# Antibody Fv variants against a Gulosibacter DUF3263 protein

The binder covers a mostly helical surface of the DUF3263 domain-containing protein from Gulosibacter. One side is rich in charged residues, especially glutamates. The other offers a small nonpolar patch around a methionine, bordered by arginines.

Target sequence: MSTQLDRRDPAPSHGLLGDEDARILEFEEENPRHTVHKEAKIRRQFGYSTARYYQILGTLVESPAALVAYPMLINRLRRIRDERRERRNRPTSDY

Starting Fv: VH: QVQLQESGPGLVKPSETLSLTCTVSGFSVGDNYWHWVRQAPGKGLEWLGVIQGDGITSYNTPFTSRLTISVDTSKNQFSLKLSSVTAADTAVYYCARPKYRSLRHWGQGTLVTVSS VL: EIVLTQSPDFQSVTPKEKVTITCRASQSVGDSLHWYQQKPDQSPKLLIKHASTLHSGIPSRFSGSGSGTDFTLTINSLEAEDAATYYCQQGSGSILTFGQGTKLEIK

Computed backbone of the complex, before any changes:
């Protein structure tokens, strides 16, 4: 049961980031590539599994508050997400 | 560990372009964020802008028409060009690398004087 | 643009005394507020990150507090080597800004 997760630091009433969300985004700025070292740092710094970390990050990528506070990072992550979606959506029948 | 070193001409004529380079060791310039900050003599710190290693920039508002920051991954360098300079652009110029949105690593700074 | 206003601009202080420097942001920056020390002819040096976290190697007489718009740097027992100019910096958004600086001198 993850009821505490559902109430993760609501941004102030206009979408401002909570402190932990800001730490996660700053961590992603510092560790852009996924590696075994990054996995270990995630567990050490946040106590999260890798899967949980990326679940939270995926939510933040869509957050207006995150875009306001970390526009360069969020725009880069959205570009990467969009490129991956385009590869998955390519028709296999074209071969 | 991480070292940043500014280089470039110390004297620039008014109306010309100020050009500086920051040489980076300890990190790949392509994998990080890189900042320029300046300080006029006797004045405070003024943030100029940032570049991601992939080339995306953000500039401080007064500089958007005159400032260009770029990266050169083959030389592990990033650069600043400031066009149409005046005496008000005389300053010590610093390159810096952030860590968690604070500017953790700074170059030693280089004085650029704009004078006829 | 987020304007940071420091107070005071200048202070002459006696060694061993407590010094308080404030930084006020024109809008909330959460805890993305950092403090630097700069001595003459040197690059700035990071003191405090995220409002209250002391950077590695910085003496424990330095401390920071605050959140949102109001922040304080405290030097609890001033040493002679603490004579310097101090700056706050916010790191929220795409544009970073510094306060105007606070110069501390020793009487």
């Amino acid at each position: 049961m993850s009821t505490q997760l559902d109430r993760r630091d609501p941004a102030p009433s206009h979408g401002l980031l909570g402190d932990e969300d800001a730490r996660i985004l700053e961590f992603e700025e510092e560790n852009p590539r996924h590696t075994v070292h990054k996995e270990a740092k995630i567990r050490r710094q946040f106590g999260y599994s890798t899967a949980r970390y990326y679940q939270i990050l995926g939510t933040l990528v869509e957050s207006p508050a995150a875009l306001v506070a970390y526009p360069m990072l969020i725009n880069r992550l959205r570009r990467i997400r969009d490129e991956r979606r385009e590869r998955r959506n390519r028709p296999t029948s074209d071969y | 560990q991480v070292q940043l070193q500014e280089s470039g001409p110390g004297l620039v004529k008014p109306s010309e372009t100020l050009s500086l380079t920051c040489t980076v060791s300890g990190f790949s310039v392509g994998d990080n964020y890189w900042h320029w900050v300046r300080q006029a003599p006797g004045k405070g710190l003024e943030w100029l802008g940032v570049i991601q290693g992939d080339g995306i920039t953000s500039y401080n508002t007064p500089f958007t028409s005159r400032l260009t920051i770029s990266v050169d991954t083959s030389k592990n360098q990033f650069s600043l060009k400031l066009s149409s300079v005046t005496a008000a652009d005389t300053a010590v110029y610093y390159c810096a690398r952030p860590k968690y949105r604070s500017l953790r690593h700074w170059g030693q700074g280089t004085l650029v004087t704009v004078s006829s | 643009e987020i304007v940071l206003t420091q107070s005071p601009d200048f202070q002459s202080v006696t060694p061993k005394e407590k010094v308080t420097i404030t930084c006020r942001a024109s809008q909330s920056v959460g805890d993305s507020l950092h403090w630097y020390q700069q001595k003459p002819d040197q690059s700035p040096k990071l003191l405090i990150k995220h409002a209250s976290t002391l950077h590695s190697g910085i003496p424990s007489r330095f401390s920071g507090s605050g959140s949102g718009t109001d922040f304080t740097l405290t030097i609890n027992s001033l040493e002679a080597e603490d004579a310097a100019t101090y700056y706050c910096q916010q790191g929220s958004g795409s544009i970073l800004t510094f306060g105007q600086g606070t110069k501390l001198e020793i009487k």

All structures and binding changes here come from computation, with nothing measured at the bench. Binder residues are labelled heavy or light and numbered sequentially along each chain; unlabelled residues are the target's. Each candidate is built on the template, the best design so far.

Candidate 1. Heavy isoleucine 56 to valine trims a residue resting on Met72. Light aspartate 31 to serine removes a charge that pairs with Arg23 but lies near Asp19. For this variant, the predicted strength of binding grows greatly, and it becomes the template. Heavy Val56 still meets Met72, while light Ser31 hydrogen-bonds to Asp19 and Arg23. Relief of repulsion from Asp19 is a likely reason, though neither mutation is tested alone.

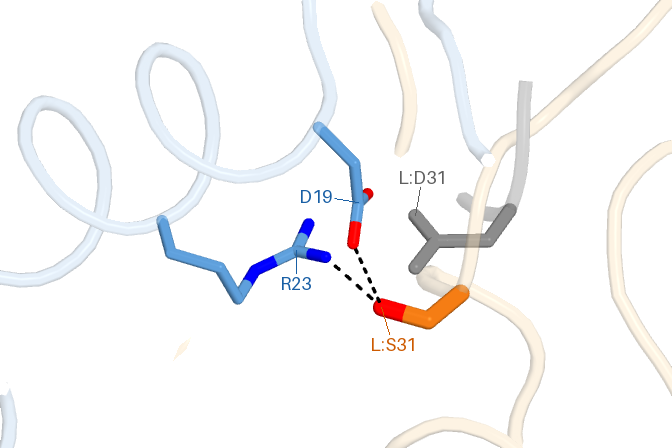
Light aspartate 31 to serine beside Asp19 and Arg23, with the old side chain gray, the new one orange and target residues blue. The close-ups each come from a single predicted structure, whose polar contacts are dashed; the text goes by what most predictions agree on, which may be fewer bonds.

Candidate 2. Heavy tyrosine 100 to arginine and heavy arginine 101 to tryptophan alter CDR-H3. The tyrosine lies against Glu26, Phe27 and Glu30, and the arginine forms a salt bridge with Glu29. What the pair does, basically, is sharply reduce predicted binding. The Fv has no reliable placement, plausibly because aromatic packing and a charge pair are disturbed together.

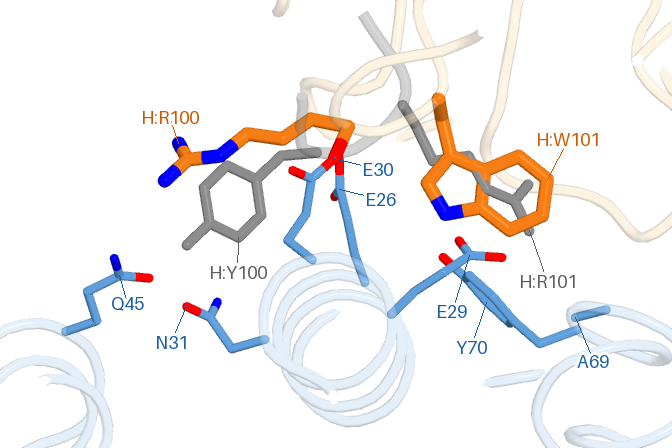
Heavy tyrosine 100 to arginine and arginine 101 to tryptophan near Glu26, Glu29, Glu30 and Tyr70.

Candidate 3. Heavy aspartate 31 to histidine replaces the salt-bridge partner of Arg33, and light histidine 55 to glutamate changes a residue without steady target contact. The model says these mutations greatly weaken the interface. No dependable pose emerges, and losing the charge opposite Arg33 may be why.

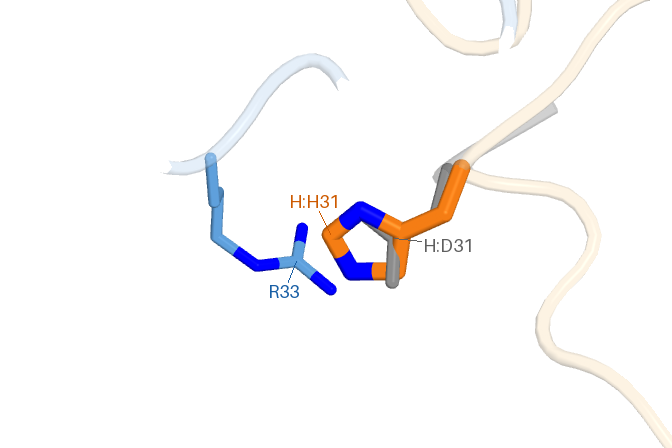
Heavy aspartate 31 to histidine beside Arg33, overlaid on the template's pose.

Candidate 4. Heavy valine 56 to tryptophan enlarges a contact with Met72. Light histidine 50 to aspartate replaces a ring that leans on Arg23 and hydrogen-bonds to Glu26. Modeled together, they appear to impair binding severely. The pose is uncertain, but tryptophan may crowd Met72 and aspartate may repel Glu26.

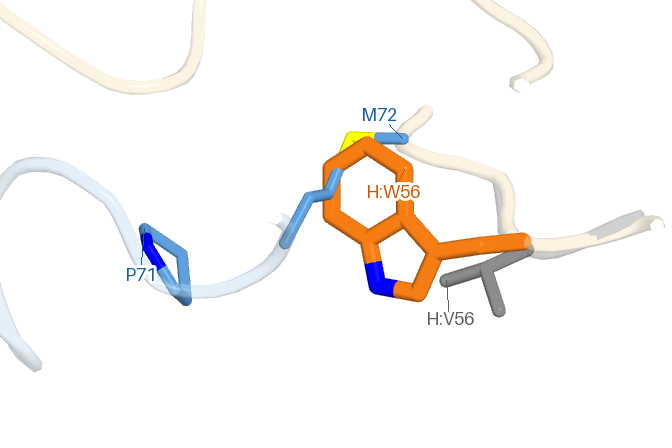
Heavy valine 56 to tryptophan near Pro71 and Met72, overlaid on the template's pose.

Candidate 5. Heavy lysine 99 to leucine and light glycine 93 to serine change residues that only graze Glu30 and Ala69, respectively. For this variant, the expected strength of binding shrinks drastically, and the Fv cannot be placed with confidence. Such faint contacts do not explain the loss; perhaps CDR-L3 needs glycine's backbone freedom.

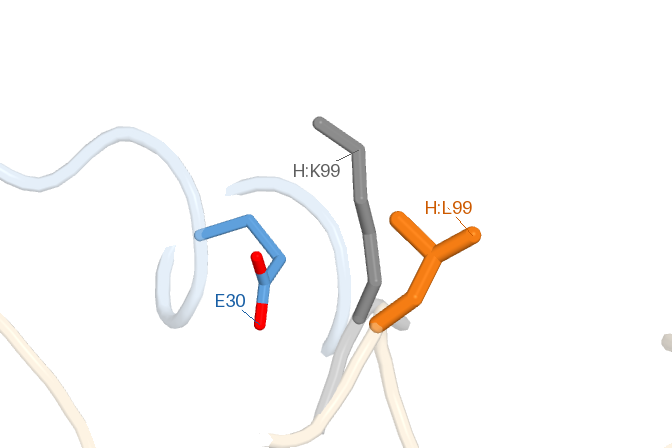
Heavy lysine 99 to leucine near Glu30, overlaid on the template's pose.

Candidate 6. Heavy aspartate 31 to isoleucine and heavy tyrosine 33 to phenylalanine make CDR-H1 less polar. The aspartate pairs with Arg33, and the tyrosine sits against Glu29 and Met72. Their effect is to reduce computed binding steeply, leaving the pose unresolved. As in candidate 3, the missing salt bridge is a suspect, though the tyrosine hydroxyl could also matter.

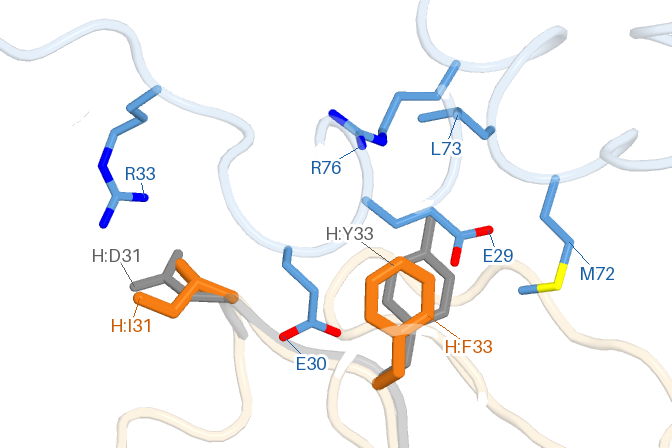
Heavy aspartate 31 to isoleucine and tyrosine 33 to phenylalanine near Glu29, Arg33 and Met72, overlaid on the template's pose.

Candidate 7. Light serine 31 to histidine and light serine 32 to tryptophan put rings into CDR-L1. The first serine hydrogen-bonds to Asp19 and Arg23, the second to Glu26. The model says this weakens the interface. Light Trp32 reaches Ala22 and bonds to Glu26, but light His31 only brushes Asp19. The pose shifts and heavy Tyr100 loses Phe27 and Asn31, suggesting that the bulk displaces the Fv.

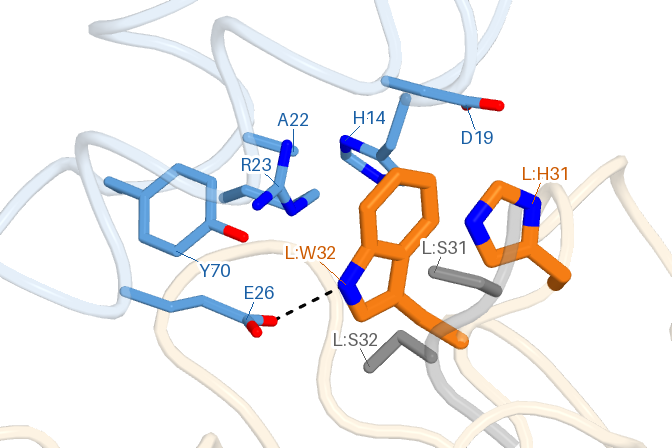
Light serine 31 to histidine and serine 32 to tryptophan near Asp19, Ala22, Arg23 and Glu26.

Candidate 8. Heavy glycine 30 to serine changes a residue with no lasting target contact, and heavy serine 58 to asparagine changes one touching Met72. What is modeled here appears to enhance binding, and it becomes the template. Heavy Ser30 stays clear of the target and heavy Asn58 keeps Met72. Elsewhere, heavy Arg101 gains a hydrogen bond to the Ala69 backbone and light His50 settles against Glu26, while heavy Asp54 loses its salt bridge with Arg79. The benefit may therefore be indirect.

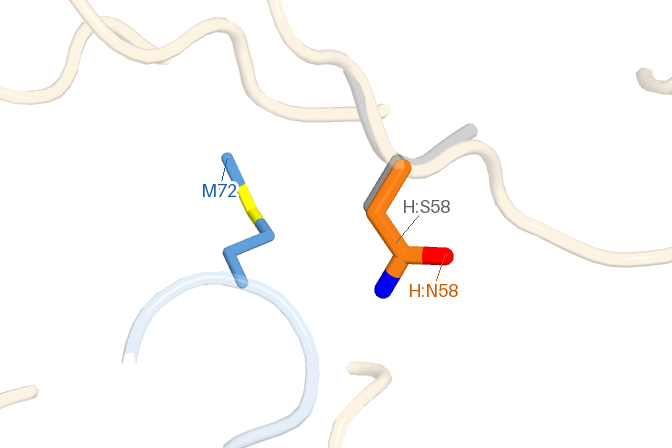
Heavy serine 58 to asparagine beside Met72.

Candidate 9. Heavy glutamine 52 to tryptophan replaces a residue skimming Met72 and Arg76, and heavy lysine 99 to tyrosine replaces one skimming Glu30. For this variant, the predicted strength of binding grows, and both mutations join the template. Heavy Trp52 lies against Pro32 and Arg76, heavy Tyr33 hydrogen-bonds to Arg76, and heavy Asp54 regains Arg79. Heavy Tyr99 remains peripheral. The broad indole plausibly fills spare room, but either mutation could contribute.

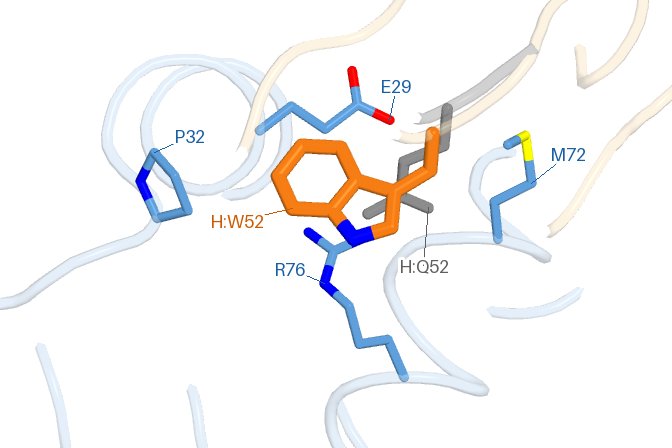
Heavy glutamine 52 to tryptophan among Glu29, Pro32, Met72 and Arg76.

Candidate 10. Heavy tyrosine 99 to aspartate changes a marginal contact with Glu30. Heavy tyrosine 100 to tryptophan enlarges the ring that covers Glu26, Phe27 and Glu30 and hydrogen-bonds to Asn31. What this does, basically, is cut predicted binding sharply. No trustworthy pose results. Aspartate may be repelled by the glutamates, and tryptophan may not fit the tyrosine's site.

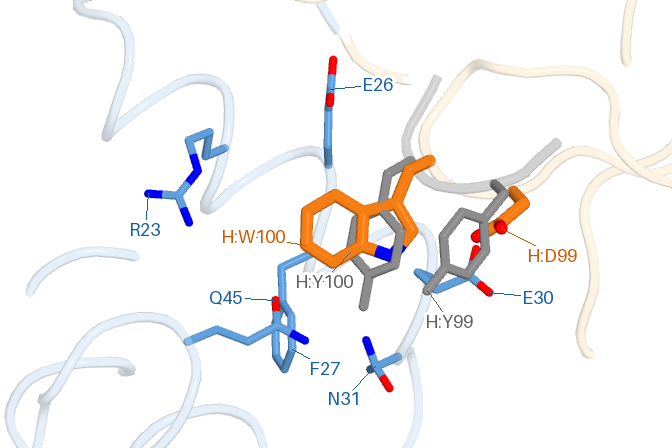
Heavy tyrosine 99 to aspartate and tyrosine 100 to tryptophan near Glu26, Phe27, Glu30 and Asn31.

Candidate 11. Heavy tyrosine 100 to arginine replaces that same ring, while light serine 92 to aspartate changes a residue brushing Ala69 and Tyr70. The model says the pair greatly weakens the interface. The Fv sits differently, with heavy Arg100 pairing with Glu26 and reaching the backbone of Asp6 and Asp9; light Asp92 makes only faint contacts. Together with candidates 2 and 10, this suggests that neither charge nor a larger ring replaces tyrosine's fit, although each carries another mutation.

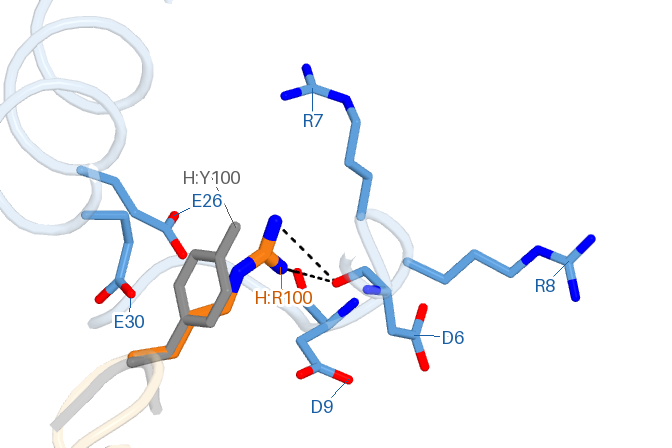
Heavy tyrosine 100 to arginine near Asp6, Asp9, Glu26 and Glu30, with the template overlaid on the candidate's pose.

Candidate 12. Heavy valine 50 to alanine shortens a side chain on Met72, and light histidine 50 to lysine replaces the ring against Arg23 and Glu26. The modeled combination appears to impair binding severely. Heavy Ala50 still touches Met72 and light Lys50 forms a salt bridge with Glu26, but heavy Tyr100 loses Phe27 and Asn31, and heavy Tyr33 loses its bond to Arg76. The new charge pair probably cannot offset a looser fit.

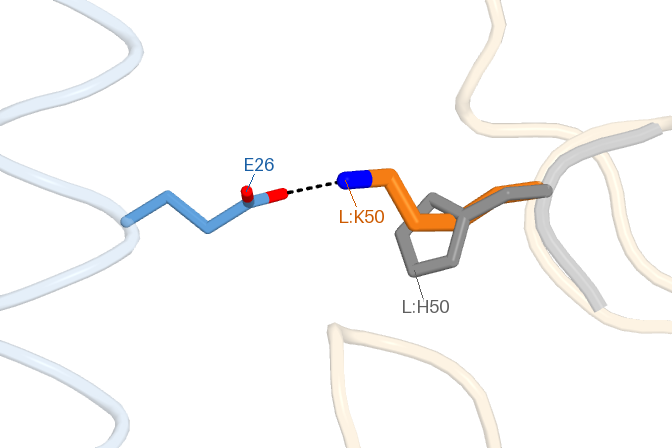
Light histidine 50 to lysine beside Glu26, with the template overlaid on the candidate's pose.

Candidate 13. Heavy tryptophan 52 to serine removes the ring on Pro32 and Arg76, and heavy asparagine 58 to serine shortens a contact with Met72. For this variant, the computed strength of binding shrinks greatly. Both serines scarcely reach Met72, and the hydrogen bonds from heavy Tyr33 to Arg76 and heavy Arg101 to Ala69 disappear. Small residues likely leave this region underfilled.

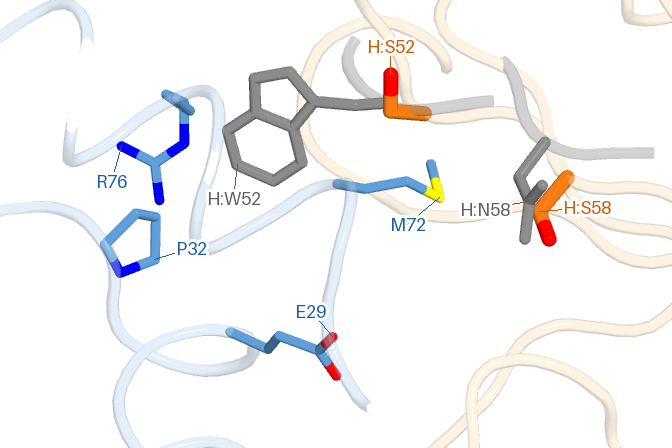
Heavy tryptophan 52 to serine and asparagine 58 to serine near Pro32, Met72 and Arg76.

Candidate 14. Light glycine 30 to lysine and light serine 32 to threonine change residues in slight contact, the first with Asp19 and the second with Arg23 and Glu26. Their effect is to reduce predicted binding steeply. Neither new residue holds a steady contact, the pose shifts, and heavy Tyr33 and heavy Val50 leave Met72. Local contacts explain little, though CDR-L1 may change shape.

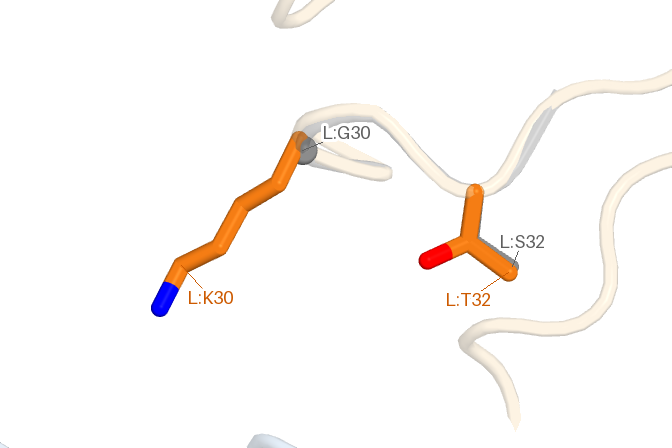
Light glycine 30 to lysine and serine 32 to threonine, with the template overlaid on the candidate's pose.

Candidate 15. Heavy tryptophan 52 to tyrosine swaps the ring on Pro32 and Arg76, and heavy asparagine 58 to phenylalanine replaces a contact with Met72. The model says this leaves the interface about as strong, and the template stays. Heavy Tyr52 keeps Arg76 but loses Pro32, while heavy Phe58 spans Pro71 and Met72. The gain and loss may cancel.

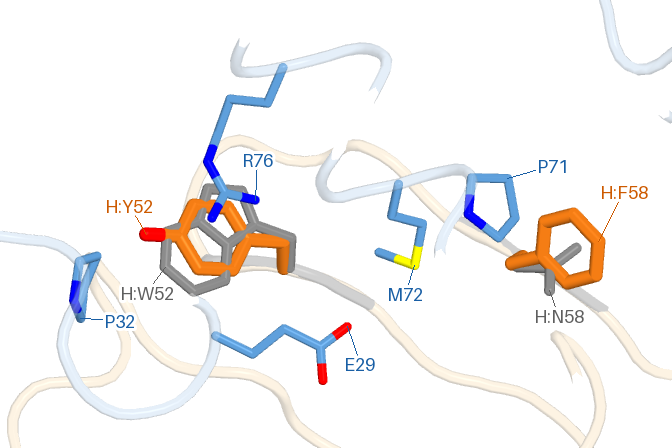
Heavy tryptophan 52 to tyrosine and asparagine 58 to phenylalanine near Pro32, Pro71, Met72 and Arg76.

The best design overall is candidate 9, which also carries the mutations of candidates 1 and 8. Its interface is modeled with confidence, and it is predicted to bind far better than the starting Fv.

Final Fv: VH: QVQLQESGPGLVKPSETLSLTCTVSGFSVSDNYWHWVRQAPGKGLEWLGVIWGDGVTNYNTPFTSRLTISVDTSKNQFSLKLSSVTAADTAVYYCARPYYRSLRHWGQGTLVTVSS VL: EIVLTQSPDFQSVTPKEKVTITCRASQSVGSSLHWYQQKPDQSPKLLIKHASTLHSGIPSRFSGSGSGTDFTLTINSLEAEDAATYYCQQGSGSILTFGQGTKLEIK

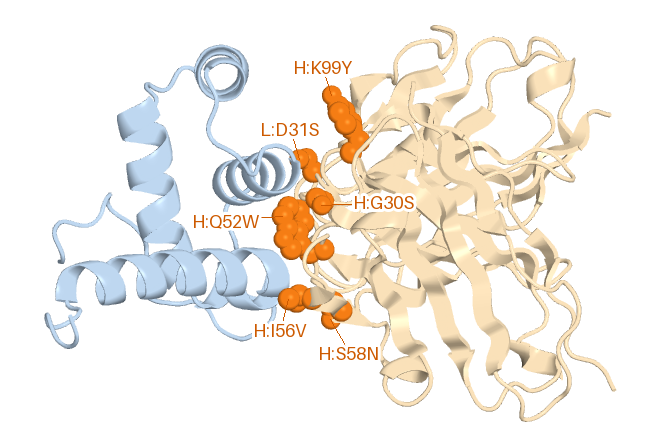
The final complex, with the target pale blue, the binder pale orange and side chains that differ from the start as orange spheres.

Along the target's glutamate-rich stretch, the predictions favor heavy Tyr100 across Glu26, Phe27 and Glu30, a positive heavy Arg101 at Glu29, and the ring of light His50 against Arg23 and Glu26. Around Met72 they favor close packing from heavy Tyr33, Val50 and Asn58, with an aromatic at heavy position 52 against Arg76. Acidic heavy Asp31 and Asp54 meet Arg33 and Arg79, and a small, neutral hydrogen-bonding residue at light position 31 suits both Asp19 and Arg23.

The predictions disfavor acids facing the target's acids, added bulk in CDR-L1, shrinking heavy positions 52 and 58 together, and replacing heavy Asp31, heavy Tyr100 or light His50. Because the mutations come in pairs, each single-position preference remains an inference.